A binder for this site on the SMI1/KNR4 family protein from Planctomycetia had to cover nonpolar side chains spread across β-strands and neighbouring helices while accommodating the charged and polar groups among them. Burying nonpolar surface generally favors association, but burying a polar group without a partner carries a cost.

The target sequence was: MAFVKLLPPEGGAPLSVADVIRRLADEFAEVHADPDAGQDHVAGMIAATLRFSDALPGKWERLARLQSVQHAAVCVSFGDDLGNVAACCVMPDSELFFGSPDEVDGPAWPLVERAASALGYRVDAG

The starting design, an 86-residue minibinder, was: MKKRKDLTPEEAKEFFRELLEELERALVIFLINGDFEKLVEALKEIEKEVDEVDADDDEEAKKMKFMLKHKIAKSFVFSALIIYNQ

The predicted pose of the binder on its target:
């Protein structure tokens, strides 16, 4: 499966998380940077799983997979004035992880390209 | 042309709450069966239904629409991250 990421320029230094957020806030009217988003997502998934699947064997092993989400550094979401929204995780090496191309195709794709331009980062879709 | 729903602010807020439950159900189904393609399909349909509702005339409904759109986008990313780390 291919994933969409934004990478620092070759030979260039990665931006700090604070600098990434600042540049995105300068570019987009609507930016939400939430260091608790992973923890909140995991808490929501646990609650939903207990509500929808209490009898399912192996559910605790499945919920353990959520640790990668819980420990994601910062989730950033940003939008344009047409209501389009994109989200990414800022990874430990300051790469931005956007997920699958299918998630960002269509109206959200220009947001990814604008983010790359604002950061001086390059798009890796493959 | 996609049909825009003409809901009162109270109806819009209730509809967004129902869509949030659908979102949570889709995510749980994904954890159970691991079918990322079906999750993407479900999330895109929910996003489409959110976009069809005009909430600009009520500040609370507008805020709920905004928060739901961002939650859908974050749900895409977090679900992809689970796959990426397998």
């Amino acid at each position: 499966m291919a994933f969409v990421k934004l990478l620092p320029p070759e030979g260039g230094a990665p931006l700090s998380v604070a600098d990434v957020i600042r540049r995105l806030a300068d570019e987009f009217a609507e930016v939400h940077a939430d260091p608790d988003a992973g923890q909140d997502h995991v808490a929501g998934m646990i609650a939903a799983t207990l509500r929808f699947s209490d009898a399912l064997p192996g559910k605790w092993e499945r919920l353990a997979r959520l640790q990668s989400v819980q420990h994601a550094a910062v989730c950033v979401s940003f939008g344009d004035d047409l209501g389009n929204v994109a989200a990414c995780c800022v990874m430990p090496d300051s790469e931005l992880f956007f997920g699958s191309p299918d998630e960002v195709d269509g109206p959200a794709w220009p947001l990814v390209e604008r983010a790359a331009s604002a950061l001086g980062y390059r798009v890796d879709a493959g | 042309m996609k049909k825009r729903k003409d809901l009162t602010p109270e109806e819009a807020k209730e509809f967004f709450r129902e869509l949030l439950e659908e979102l949570e159900r889709a995510l749980v189904i994904f954890l159970i069966n691991g079918d990322f393609e079906k999750l993407v399909e479900a999330l895109k349909e929910i996003e489409k239904e959110v976009d069809e509702v005009d909430a600009d005339d009520d500040e609370e409904a507008k805020k709920m629409k905004f928060m739901l759109k961002h939650k859908i986008a974050k749900s895409f990313v977090f679900s992809a991250l689970i796959i990426y780390n397998q």

All structures and binding outcomes here were predictions, with no affinity measurements behind them. Initially, binder helix 3 lay across the target's strands, helix 1 met its helices, and helix 2 reached the edge of the site. Each candidate was made from the best design so far, called the parent, and compared with it.

The first candidate combined I32N in helix 1 with F66Y and K74F in helix 3 and was, by the model, about as likely to bind as the parent. Where K74 had touched target C75, the phenylalanine also reached H32, A37, V76, S77 and A87. Binder N32 kept the hydrogen bond to target R62, which ran through the backbone, while Y66 lost target H32. Wider coverage at one position brought no net benefit, and the parent was kept.

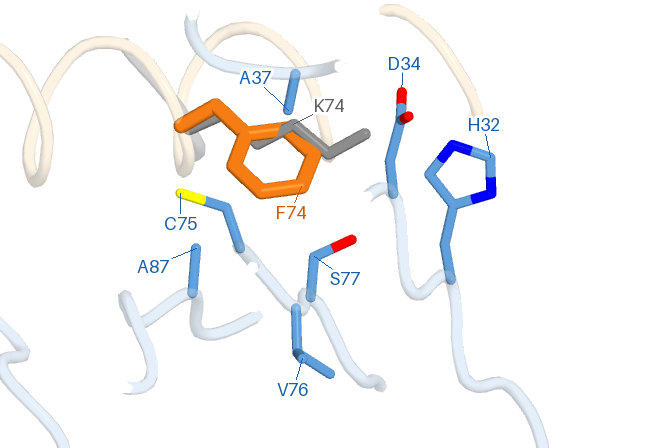
K74F is shown with target H32, A37, C75 and S77, with the old side chain gray, the new one orange and target residues blue. Dashes in these pictures mark polar contacts in a single prediction; a bond that most other predictions lack is treated as absent in the text.

K69R, S75V, V77I and L81V, all in helix 3, made binding less likely in the model. In the parent, V77 rested on target A87, C88 and C89, and L81 on M91 and F97. The candidate could not be placed reliably, so its contacts offered no explanation, although the result suggested that even mostly conservative changes could together disturb this helix's fit.

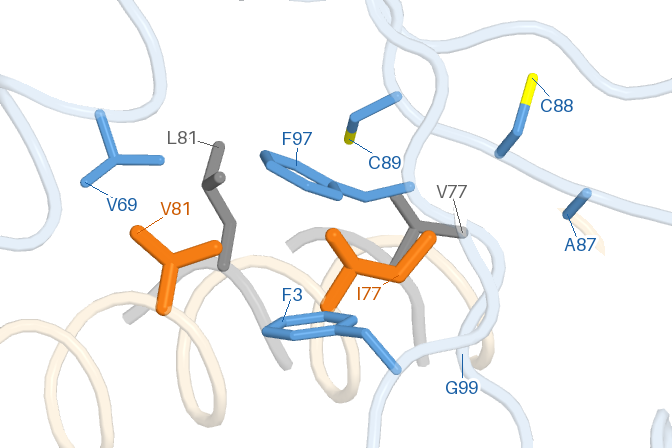
V77I and L81V are shown with target A87, C88, C89 and F97.

With K69L, V77S and L81I in the same helix, the predicted likelihood of binding stayed about level. Binder S77 formed hydrogen bonds to the backbone of target C89 and F97, and I81 added target S68, V69 and C89 to the leucine's contacts. Binder L69 lost the lysine's hydrogen bond to the target G83 backbone. A small polar group thus seemed tolerable at position 77 when it found partners, but the changes were not retained.

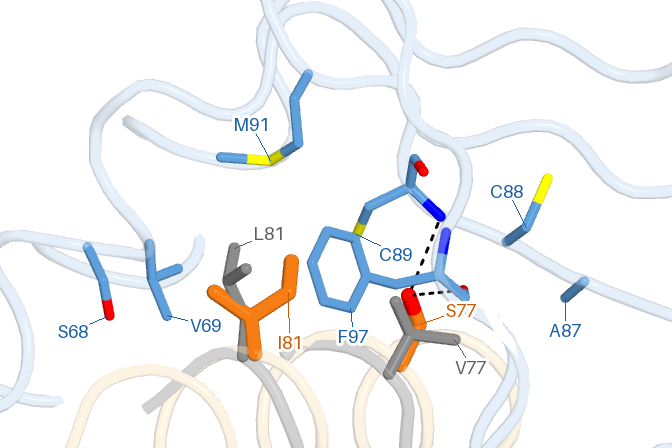
L81I and V77S are shown with target V69, C89, M91 and F97.

A candidate carrying K44R in helix 2 and V77F and F78L in helix 3 was predicted to be less likely to bind. Binder F78 had lain among target A37, G38, H41, V69, C75 and C89, of which leucine kept only A37 and H41. Binder F77 reached target F97 and F98, but the pose moved and R44 lost the hydrogen bond to the target D102 backbone. Redistributing bulk along the helix may have unseated it.

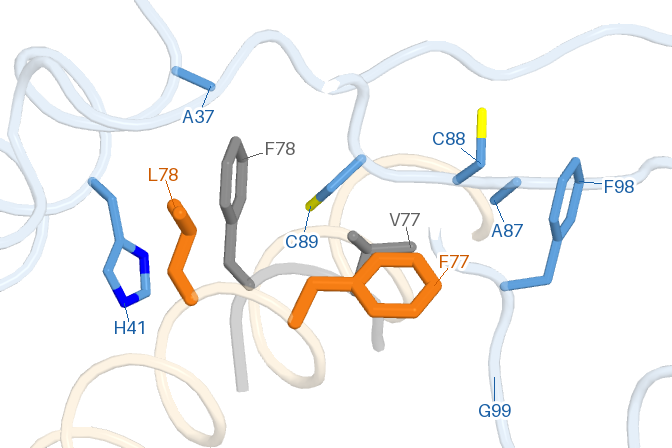
V77F and F78L are shown with target A37, H41, C89 and F98.

L27M and V28I in helix 1, together with L81Q in helix 3, lowered the modelled likelihood of binding. The original side chains had all met nonpolar target residues, including M45, F52 and F97, respectively. No dependable pose emerged. Placing an amide against target M91 and F97 was a plausible cost, though it could not be separated from the other changes.

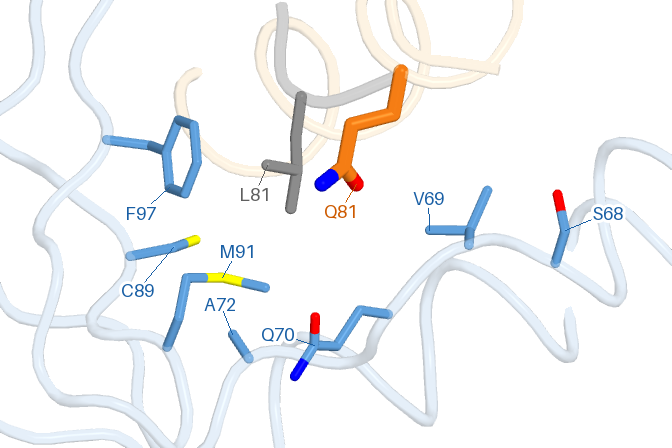
L81Q is shown with target V69, C89, M91 and F97.

The combination of F36L in helix 2 with K69R, A73I and V77R in helix 3 was far less likely to bind, by the model, and its placement was uncertain. In the parent, A73 grazed target V85, A86 and A87, and V77 sat directly on the same stretch of chain. Larger residues there, one of them charged, may have held the helix away from the surface.

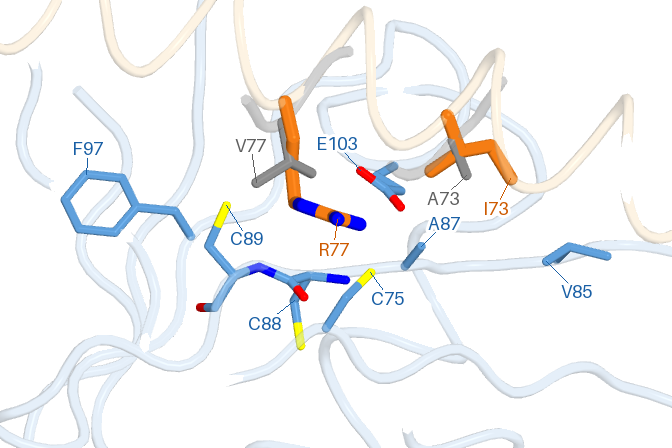
V77R and A73I are shown with target V85, A87, C89 and F97.

The single change V40E in helix 2 left the computed chance of binding essentially unchanged. Valine had only brushed target D102, whereas glutamate formed a hydrogen bond to target S100. Elsewhere, binder N85 lost its hydrogen bond to target S68. A bond at the rim competes with water and may have been worth little, and the parent remained in place.

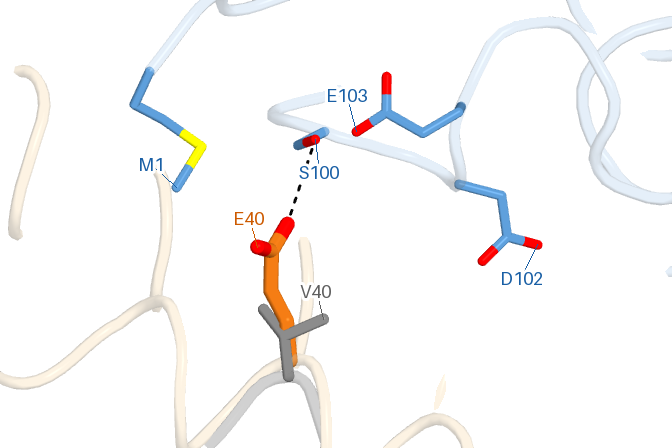
V40E is shown with target M1, S100, D102 and E103.

L27V and I32L in helix 1, with K74E and S75D in helix 3, gave a candidate about as likely to bind as the parent in the model. The helix 1 replacements preserved their contacts. Binder E74 gained hydrogen bonds to target H32 and S77, and D75 to target H41. The cost of stripping water from the carboxylates may have offset these bonds, and none of the changes was carried forward.

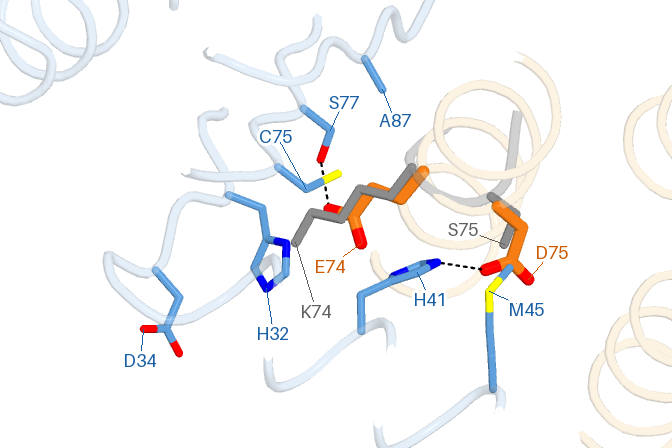
K74E and S75D are shown with target H32, H41, C75 and S77.

When helix 3 received K69Y, A73I, V77F and L81V, binding became far less likely by the model. No trustworthy arrangement of the complex was obtained. The changes enlarged the residues facing target A87 and shortened the one covering target M91 and F97, which could have spoiled the match between helix and strands.

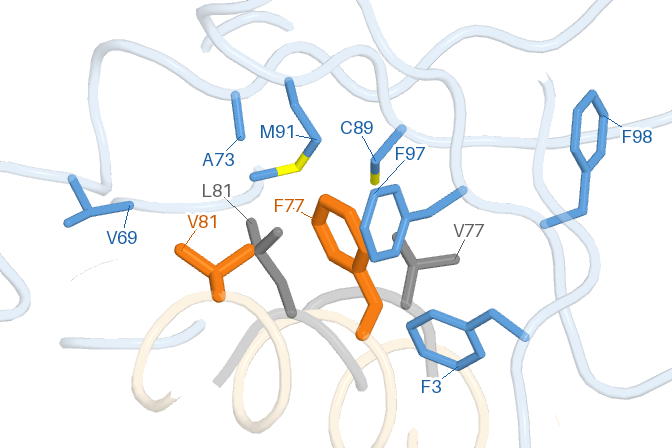
V77F and L81V are shown with target C89, M91, F97 and F98.

Another helix 3 candidate, with H70Y, A73L, F76Y and F78W, was computed to be less likely to bind. The parent's H70 had formed a hydrogen bond to target S77 and lain against target F78 and V85. Every replacement was larger than the original, so crowding was possible, but the new geometry was too uncertain to show it.

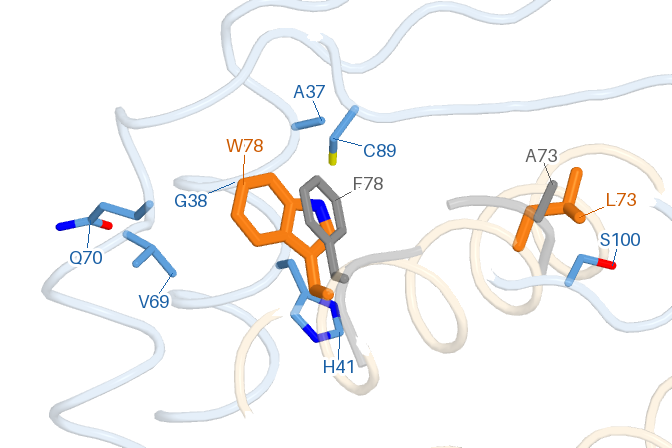
F78W and A73L are shown with target A37, H41, V69 and C89.

K69E, L81F and Y84F in helix 3 reduced the predicted chance of binding. Binder F81 kept target M91 and F97 and added S68 and V69, but F84 lost target F97, and E69 lost the hydrogen bond to target G83. Binder E47 also came close to target D102. That repulsion and the lost contacts may have outweighed the added packing.

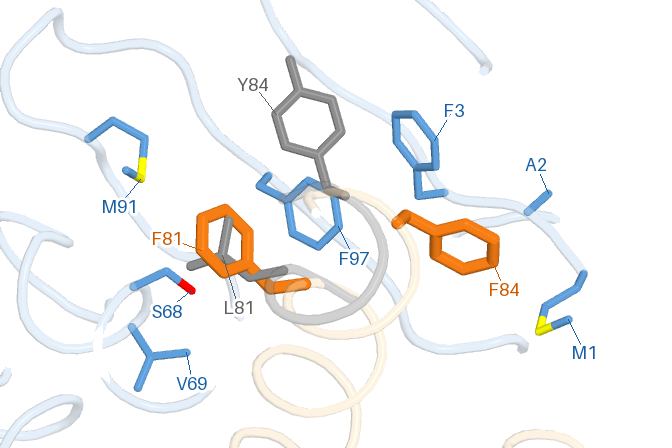
L81F and Y84F are shown with target F3, V69, M91 and F97.

With V28I in helix 1 and A73S, V77A and L81P in helix 3, the model rated binding less likely. Binder S73 gained a hydrogen bond to target E103, but A77 lost target A87 and P81 lost target F97. The binder shifted, breaking the salt bridge between its E24 and target R51. Proline lacks a backbone amide hydrogen and may also have distorted the helix.

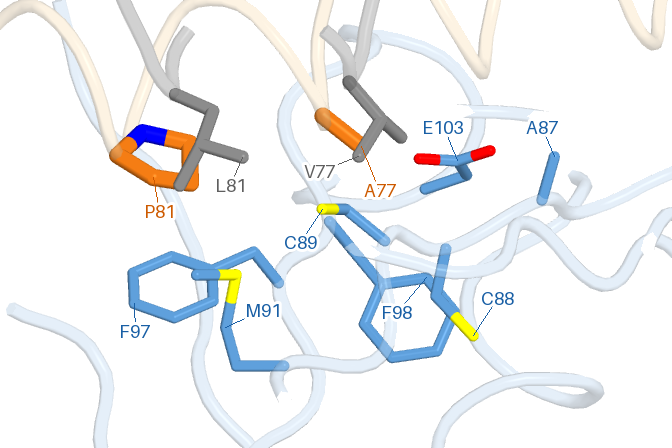
V77A and L81P are shown with target A87, C89, M91 and F97.

The helix 3 changes K74A, F78N and N85Y produced a candidate that was less likely to bind, by the model. Binder N78 retained only target H41 from the phenylalanine's broad contact, and A74 scarcely reached target C75. Binder Y85 traded a hydrogen bond to target S68 for packing against M91 and F97. Shortening positions 74 and 78 together may have uncovered too much surface.

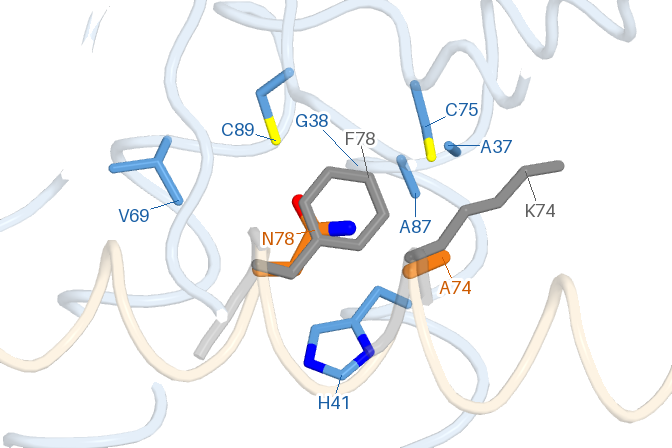
F78N and K74A are shown with target A37, H41, C75 and C89.

F66L, A80Y and Y84H, also in helix 3, made the design less likely to bind in the prediction. Binder A80 had fitted against target F97 and G99, whereas tyrosine met target F3 in a displaced pose. Binder H84 held no consistent contact, and L66 lost target E30 and H32. Position 80 may have lacked room for a ring, although it was not tested alone.

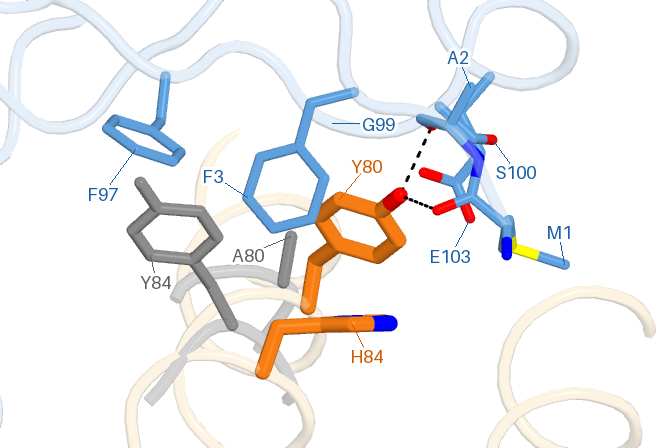
A80Y and Y84H are shown with target F3, F97 and G99.

N33Y, a single change in helix 1, made no appreciable difference to the modelled likelihood of binding. Asparagine had only grazed target R62, and tyrosine found no lasting partner, suggesting that this position lay largely outside the interface. The parent was retained.

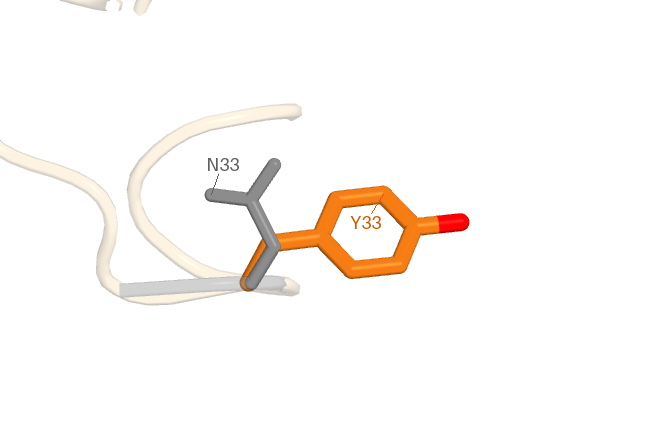
N33Y is shown, with no target residue close enough to be drawn.

F76R alone, in helix 3, made binding more likely by the model. Phenylalanine had rested against target E103 without complementing its charge. Arginine preserved that packing and added a salt bridge, the probable source of the gain, even though binder V28 lost target F52 and N85 lost its hydrogen bond to target S68. This candidate became the parent.

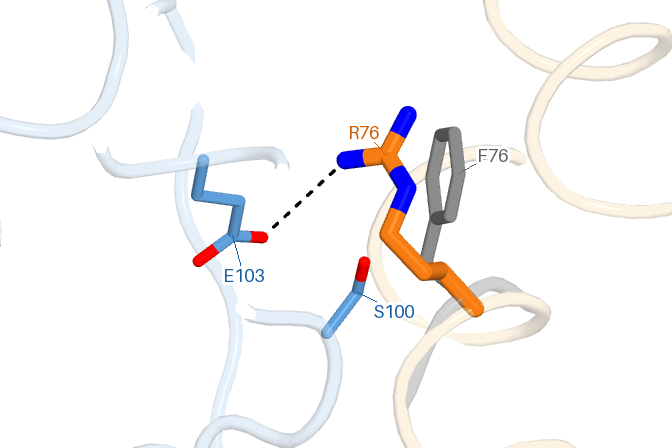
F76R is shown with target S100 and E103.

Adding F36Y in helix 2 and F78R and Y84A in helix 3 gave a candidate predicted to be more likely to bind. Binder R78 exchanged the phenylalanine's broad packing for a hydrogen bond to the target G38 backbone. Binder A84 still met target F3 and F97, while Y36 left target S100. Helix 1 lost contacts, but binder F66 gained target D81, L82 and G83. Helix 3 may have settled more favorably, though no single change could be credited. All three were carried forward.

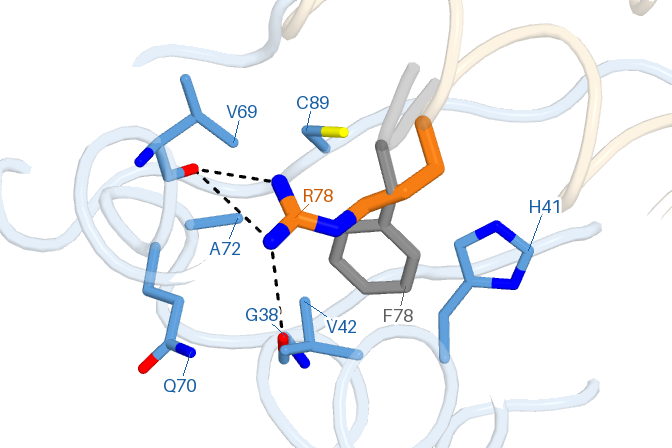
F78R is shown with target G38, H41, V69 and C89.

G34V in a loop, K44R in helix 2, and R78H and A84P in helix 3 left the design far less likely to bind, by the model. Binder V34 gained packing against target R62, and R44 kept the lysine's salt bridge to target D102. However, binder H78 lost the hydrogen bond to target G38, lying instead against H41 and C75, and P84 left target F3 and F97 as the pose moved. Proline may again have disturbed the helix, and the parent was kept.

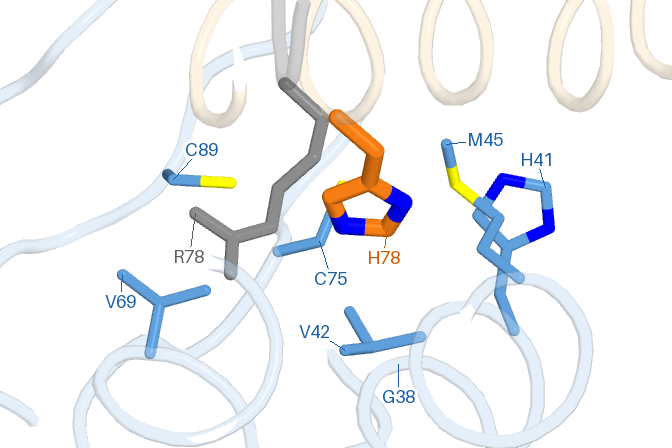
R78H is shown with target G38, H41 and C75.

The helix 1 changes L27Q, L31R, I32E and N33T raised the computed likelihood of binding. Binder Q27 only brushed target H41, where leucine had packed, and R31 kept H41 but lost target M45. Binder E32 and T33 no longer reached target R62. Elsewhere, binder F30 came against target H41 and Y36 formed a hydrogen bond to target E103. The changed residues' own contacts did not explain the gain, although polar side chains may have suited a helix face now more exposed to water. All four changes were retained.

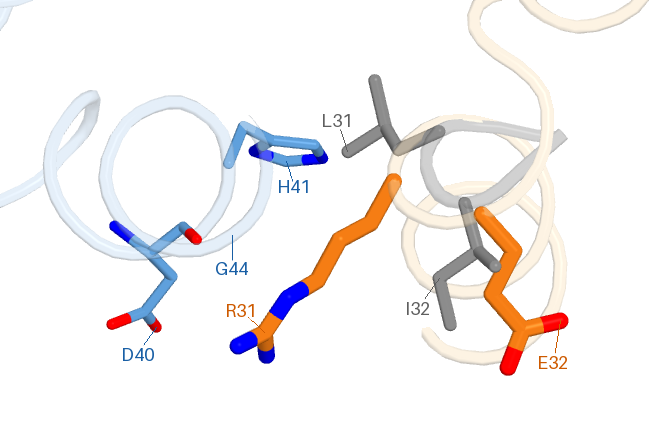
L31R and I32E are shown with target D40, H41 and G44, with the old binder laid onto the new pose.

This last candidate was the best overall, carrying L27Q, L31R, I32E, N33T, F36Y, F76R, F78R and Y84A. Its interface was predicted with confidence, and it was far more likely to bind than the starting design, by the model.

Its sequence was: MKKRKDLTPEEAKEFFRELLEELERAQVIFRETGDYEKLVEALKEIEKEVDEVDADDDEEAKKMKFMLKHKIAKSRVRSALIIANQ

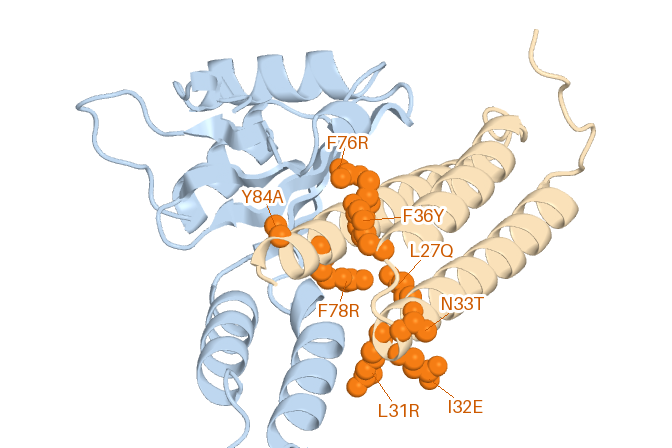
The final complex is shown with the target pale blue, the binder pale orange and the side chains that differ from the start as orange spheres.

Overall, the predictions favored an interface carried by binder helix 3, with a compact nonpolar center: V77 on target A87, C88 and C89, L81 on target V69, M91 and F97, and alanines at 80 and 84 against target F97. Toward the other end of the helix, the best design kept an aromatic F66, with H70 hydrogen-bonded to target E30 and S77. Positive side chains met the flanking acids, K74 pairing with target D34 and R76 with target E103, the latter being the only gain traced to a single change. Arginine at 78, tyrosine at 36 and a more polar helix 1 were favored as parts of combinations. The predictions disfavored candidates with bulky residues at 73, 77 or 80, valine, glutamine or phenylalanine at 81, or proline in helix 3, although each of these was tested only alongside other changes.